# Fitting a minibinder to a Rieske protein

The surface covered by this binder was a stretch of β-strands, flanked by a short helix and a loop. It offered exposed hydrophobic side chains, several lysines and backbone groups available for hydrogen bonding. It belonged to a Rieske (2Fe-2S) protein from a Calditrichota bacterium.

Target sequence: MTRLYLCETADIKKKHSRVFELENGLNIVVFHTKKGFFALENRCPHAGAALNDGMIKKDVLMCIWHGWKFNLQTGACLNQPQNPVRTFPLFIENNALYIAI

Starting minibinder, 89 residues: GKLSDEEIDEIIVDYLYEKFKKTKDKNVRRYIAKILWELGPDYEKDPEYRKAVSEPPKPIKSKEDLREFVEKFPKRYRKFLYEYLRKMR

All structures and outcomes here came from computational prediction, so real binding may differ.

At the start, the binder's second helix set Tyr31, Lys34, Trp37 and Glu38 against a target patch built around Met55, Met62 and Ile64. The binder's Pro56 and Pro57 met the target loop from Ile64 to His66. Near the binder's C-terminus, Tyr84, Lys87 and Met88 reached target Met55, His16 and Asp53, respectively. Each mutant carried one or more swaps in the parent, meaning the best binder so far.

## 1. Pro56→Leu

The Pro56→Leu mutant ranked far worse than the starting design. The loop proline had rested against target Trp65 and His66, and with leucine the binder could not be placed reliably. Proline restrains the backbone and sits well against aromatic rings, so either property may have mattered.

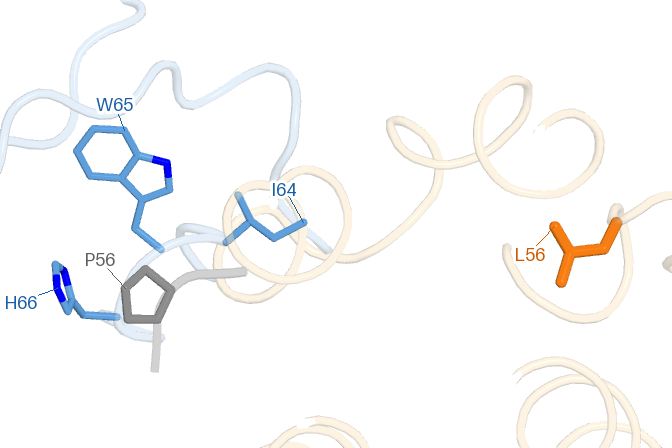
Pro56→Leu is overlaid on the parent's pose near target Ile64, Trp65 and His66, with the old side chain gray, the new one orange and target residues blue. In every panel, a dashed line is a polar contact in that particular model; the discussion ignores those that don't recur across predictions.

## 2. Glu38→Lys

Swapping Glu38→Lys left the ranking about level, and the parent was kept. Glutamate had leaned on target Met55 and Ile56, whereas lysine hydrogen-bonded to the Ile56 backbone. Tolerance of this reversal suggested that the position did not need a negative charge.

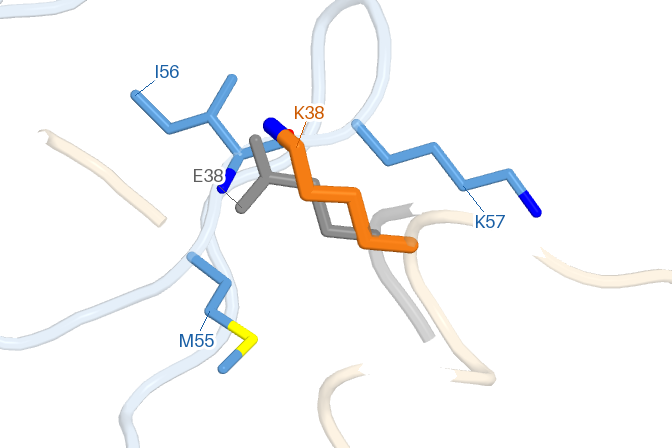
Glu38→Lys is shown beside target Met55, Ile56 and Lys57.

## 3. Tyr84→Met

By the score, Tyr84→Met was roughly equivalent to the parent, and it was not adopted. The tyrosine, in the fifth helix, had lain against target Met55, while methionine found no consistent partner. That ring contact seemed dispensable in this background.

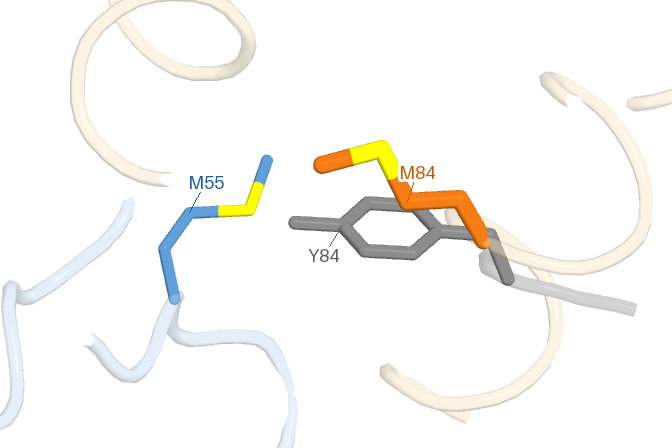
Tyr84→Met appears with target Met55.

## 4. Pro57→Lys and Arg89→Ala

Together, Pro57→Lys and Arg89→Ala were predicted to destabilize the complex greatly. Pro57 had sat against target Ile64, while Arg89 only grazed target Asn52 and Asp53. The mutant had no dependable binding geometry. Losing a rigid, nonpolar ring beside isoleucine was the likelier cause, though neither swap was tested alone.

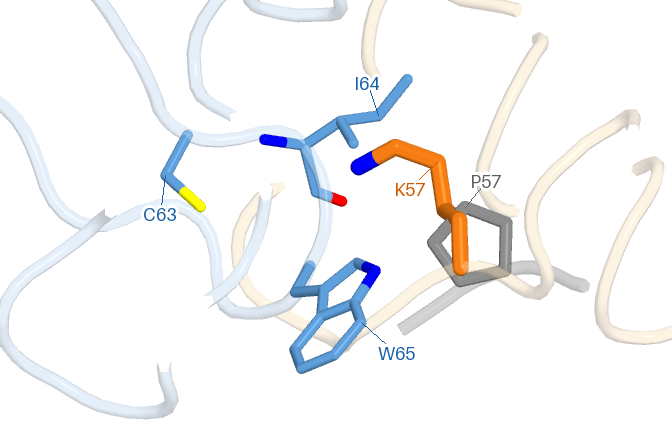
Pro57→Lys is laid onto the parent's pose by target Cys63, Ile64 and Trp65.

## 5. Lys34→Tyr

Lys34→Tyr was far inferior by the score. The lysine had stretched along target Met55, Met62 and Ile64 and hydrogen-bonded to the Ile64 backbone; with tyrosine, the docking became uncertain. Lysine combines a flexible hydrocarbon stem with a hydrogen-bond donor at its tip, an arrangement that a broad ring probably could not reproduce here.

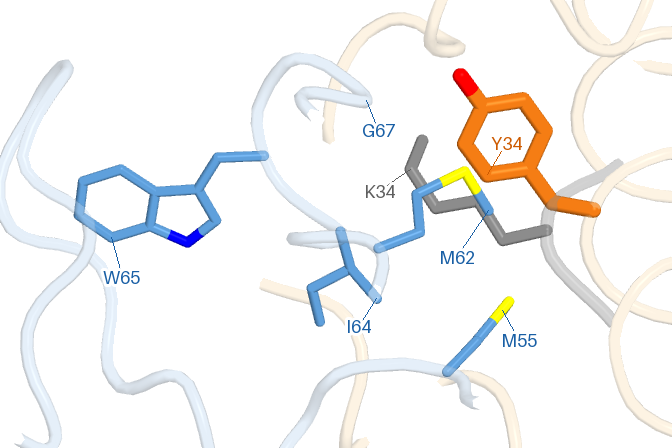
Lys34→Tyr is drawn among target Met55, Met62, Ile64, Trp65 and Gly67.

## 6. Glu38→Asn and Glu55→Asp

With Glu38→Asn and Glu55→Asp, the design ranked far worse. Binder Glu38 had contacted target Met55 and Ile56, and binder Glu55 had brushed target Ile64 and Trp65. No convincing arrangement emerged for the mutant. Both swaps shortened a side chain, so lost reach was plausible, but the responsible position remained unknown.

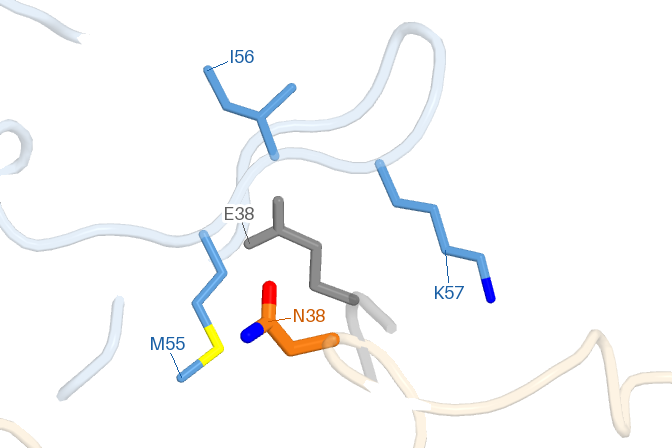
Glu38→Asn is shown near target Met55, Ile56 and Lys57.

## 7. Tyr31→Glu and Lys34→Gln

A large destabilization was predicted for Tyr31→Glu with Lys34→Gln. Both original residues had touched target Ile64, with the lysine also bonding to its backbone, and the mutant's placement was unreliable. Glutamate may have suited the nonpolar patch poorly, or glutamine may have fallen short of the backbone.

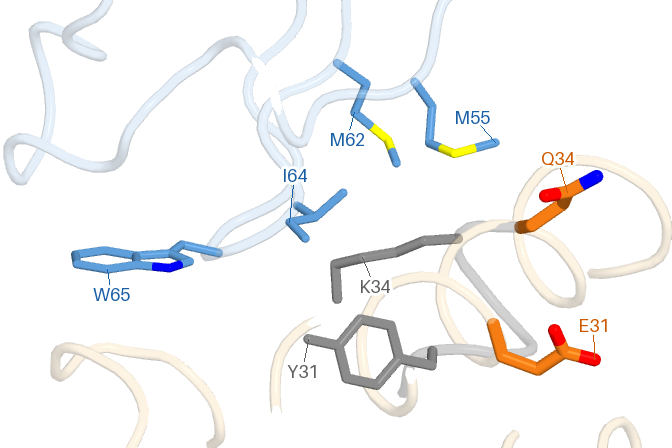
Tyr31→Glu and Lys34→Gln appear with target Met55, Met62, Ile64 and Trp65.

## 8. Lys34→Val and Glu38→Trp

The mutant carrying Lys34→Val and Glu38→Trp ranked far below the parent. Both old side chains had met target Met55, and the new contacts could not be assigned with confidence. Valine's side chain could not supply lysine's hydrogen bond, and tryptophan may have crowded the strand. Added hydrophobicity was apparently no substitute for fit.

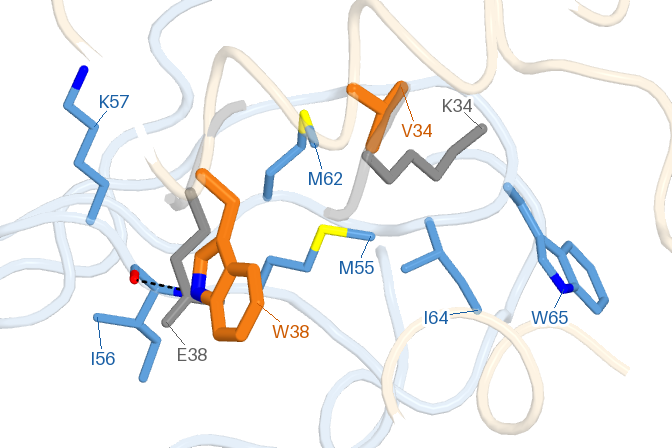
Lys34→Val and Glu38→Trp are drawn with target residues including Met55, Ile56, Met62 and Ile64.

## 9. Met88→Asn

Met88→Asn was superior by the score, and this mutant became the parent. Methionine, in the binder's tail, had rested on target Asp53; asparagine instead hydrogen-bonded to the backbone of target Gly54. A small amide probably suited this polar edge better than a greasy side chain did.

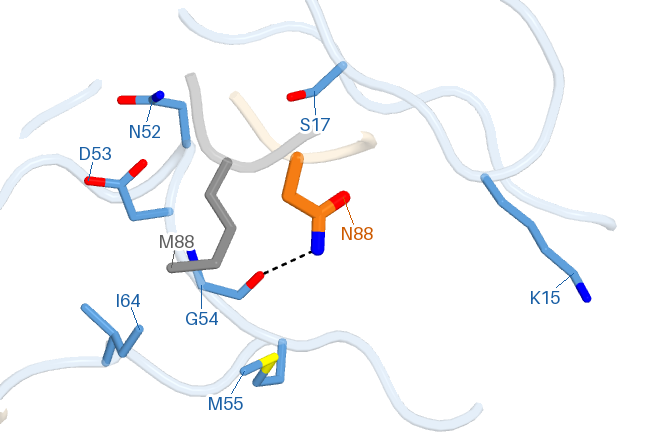
Met88→Asn is shown with target residues including Ser17, Asn52, Asp53 and Gly54.

## 10. Lys34→Glu and Asn88→Tyr

Combining Lys34→Glu with Asn88→Tyr was predicted to destabilize the complex severely. The replaced residues had hydrogen-bonded to the target backbone at Ile64 and Gly54, and the mutant found no trustworthy position. A carboxylate cannot donate lysine's hydrogen bond, which offered one explanation, although the tyrosine could also have contributed.

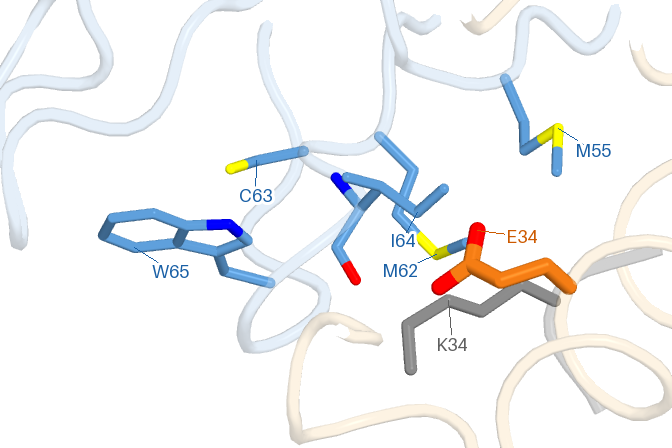
Lys34→Glu is superimposed on the parent's pose near target Met55, Met62 and Ile64.

## 11. Val53→Leu and Ser54→Thr

The pair Val53→Leu and Ser54→Thr ranked better, and both swaps were carried forward. In the third helix, valine had only skimmed target Met62 and its neighbors, whereas leucine settled against that methionine. Threonine, like serine, lightly touched target Trp65 and His66. Elsewhere, binder Glu38 regained contact with target Met55. Leucine's longer reach was the likely benefit, though it was not isolated.

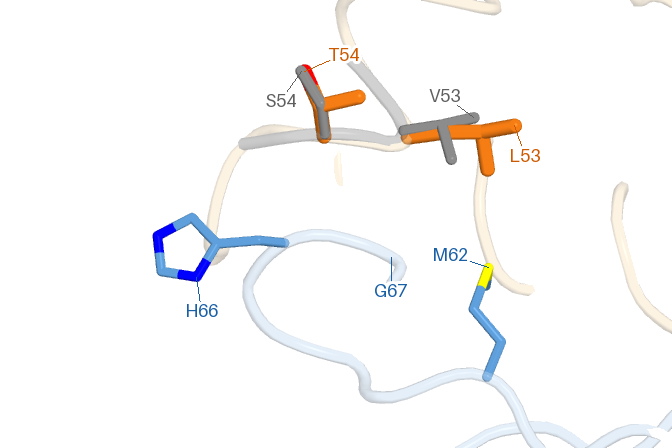
Val53→Leu and Ser54→Thr appear beside target Met62, His66 and Gly67.

## 12. Thr54→Ser and Asn88→Phe

Thr54→Ser with Asn88→Phe proved far inferior by the score. Position 54 kept its faint contacts. Asn88, which in this parent bonded to the backbone of target Ser17, gave way to a ring lying on target Met55 and Ile64, and binder Tyr31 lost its contact with Ile64.

Binder Glu44 gained a salt bridge to target Lys69, and binder Pro57 reached target Trp65, but these did not compensate. Phenylalanine may have drawn the tail into the hydrophobic patch and disturbed it.

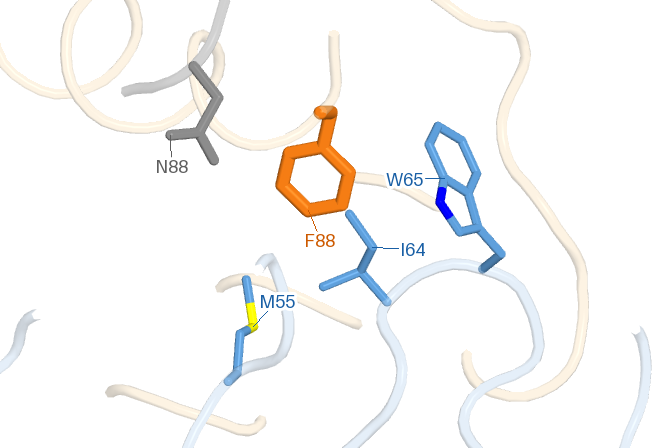
Asn88→Phe is shown by target Met55, Ile64 and Trp65, with the parent laid onto the mutant's pose.

## 13. Trp37→Val and Leu53→Gly

The ranking fell steeply with Trp37→Val and Leu53→Gly. Tryptophan had spanned target Met55, Ile56, Lys57, Val60, Met62 and Lys69, with its backbone bonded to Lys57, while leucine also covered Met62. The mutant could not be docked with any certainty. Shrinking both probably removed much of the buried surface, and glycine may also have loosened the third helix.

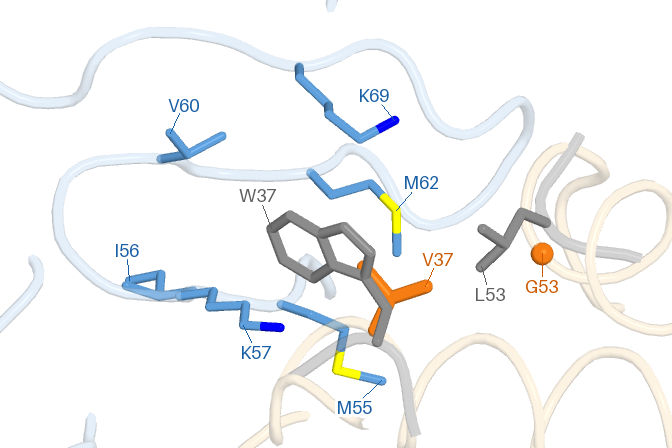
Trp37→Val and Leu53→Gly are overlaid on the parent's pose near target Met55, Lys57, Val60 and Met62.

## 14. Arg29→Lys and Tyr84→Phe

Arg29→Lys and Tyr84→Phe were jointly predicted to stabilize the complex, giving a new parent. Neither residue at position 29 held a lasting target contact, and phenylalanine met target Met55 as tyrosine had.

The contacts changed elsewhere. Binder Glu38 traded its contact with target Met55 for a hydrogen bond to the Ile56 backbone, and the backbones of binder Gly40 and Leu53 bonded to target Lys57 and Gly67, respectively. The binder may have reseated subtly, but the local contacts did not explain why.

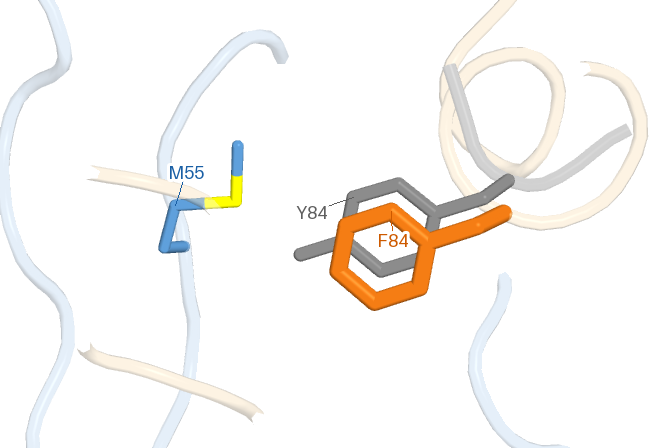
Tyr84→Phe is drawn next to target Met55.

## 15. Glu55→Ser and Leu85→Arg

Introducing Glu55→Ser and Leu85→Arg gave a far worse ranking. Binder Glu55 had only brushed target Ile64 and Trp65, and Leu85 had scarcely reached target Met55, yet the mutant's binding mode was unresolved. Such light contacts explained little. Arginine may have brought charge into a nonpolar part of the binder's fold or interface.

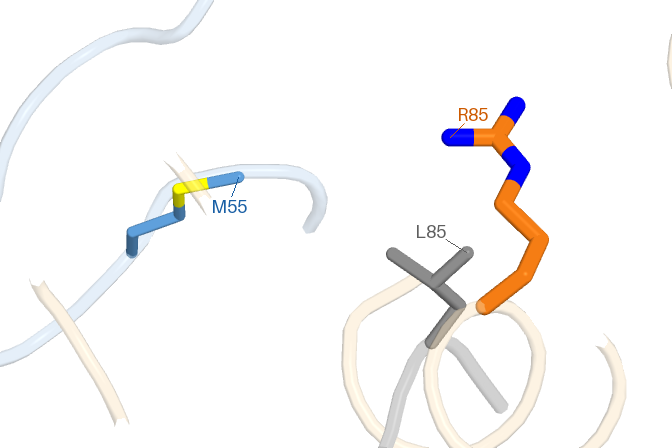
Leu85→Arg is shown with target Met55.

## 16. Ile35→Val and Leu53→Met

The Ile35→Val and Leu53→Met mutant was inferior by the score. Position 35 still grazed target Met55, and methionine preserved both the contact with target Met62 and the backbone bond to Gly67. Binder Glu38, however, lost its hydrogen bond to target Ile56 and returned to Met55. Either swap could have nudged the second helix.

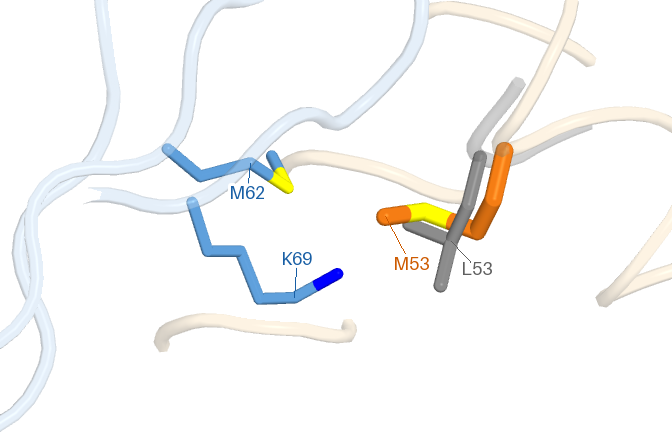
Leu53→Met appears beside target Met62 and Lys69.

## 17. Glu38→Asp and Lys87→Val

Glu38→Asp with Lys87→Val was predicted to destabilize the complex substantially. Aspartate kept the hydrogen bond to target Ile56 but leaned on Met55 instead, and position 87 remained in faint contact with target Lys15 and His16. Meanwhile, the backbone bonds from binder Trp37 to target Lys57 and from binder Leu53 to target Gly67 disappeared. The shorter aspartate may have held its bond by pulling the binder out of alignment, though valine could share the blame.

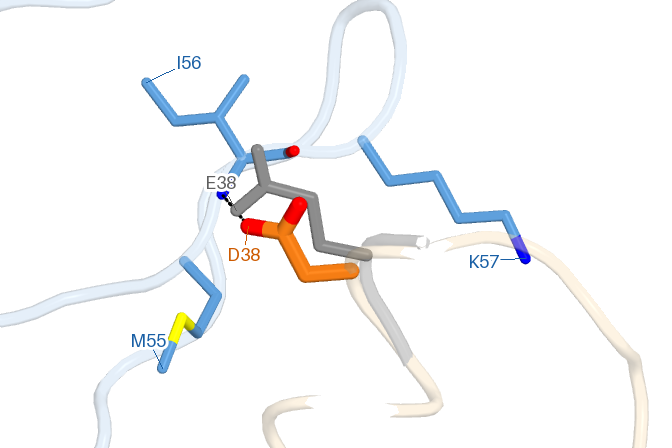
Glu38→Asp is drawn with target Met55, Ile56 and Lys57.

## What this target wanted from a binder

The best design was mutant 14, which carried Arg29→Lys, Val53→Leu, Ser54→Thr, Tyr84→Phe and Met88→Asn. It ranked far better than the start, and its interface was predicted with confidence.

Its sequence: GKLSDEEIDEIIVDYLYEKFKKTKDKNVKRYIAKILWELGPDYEKDPEYRKALTEPPKPIKSKEDLREFVEKFPKRYRKFLYEFLRKNR

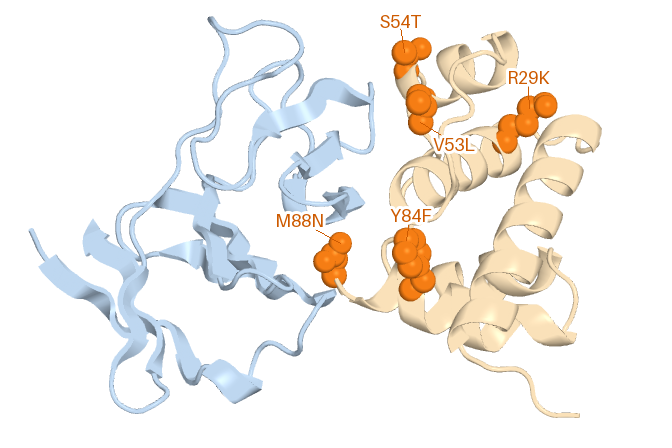
The whole final complex is shown with the target pale blue, the binder pale orange and the side chains that differ from the start as orange spheres.

The predictions favored covering target Met55, Met62 and Ile64 while hydrogen-bonding to the nearby backbone. On the binder, that meant a long donor at Lys34, a broad aromatic at Trp37, and support from Tyr31 and Leu53, with Pro56 and Pro57 against the target loop. Position 38 accepted a long side chain of either charge. At the edge, the best design had a nonpolar ring at 84, a fairly tolerant position, and a small polar residue at 88, whose partner varied and was finally target Asn52.

The predictions argued most directly against replacing Lys34 or Pro56. Paired swaps also cautioned against replacing Pro57, shrinking positions 37 and 53, shortening 38 or 55, adding charge at 31 or 85, and placing an aromatic ring at 88.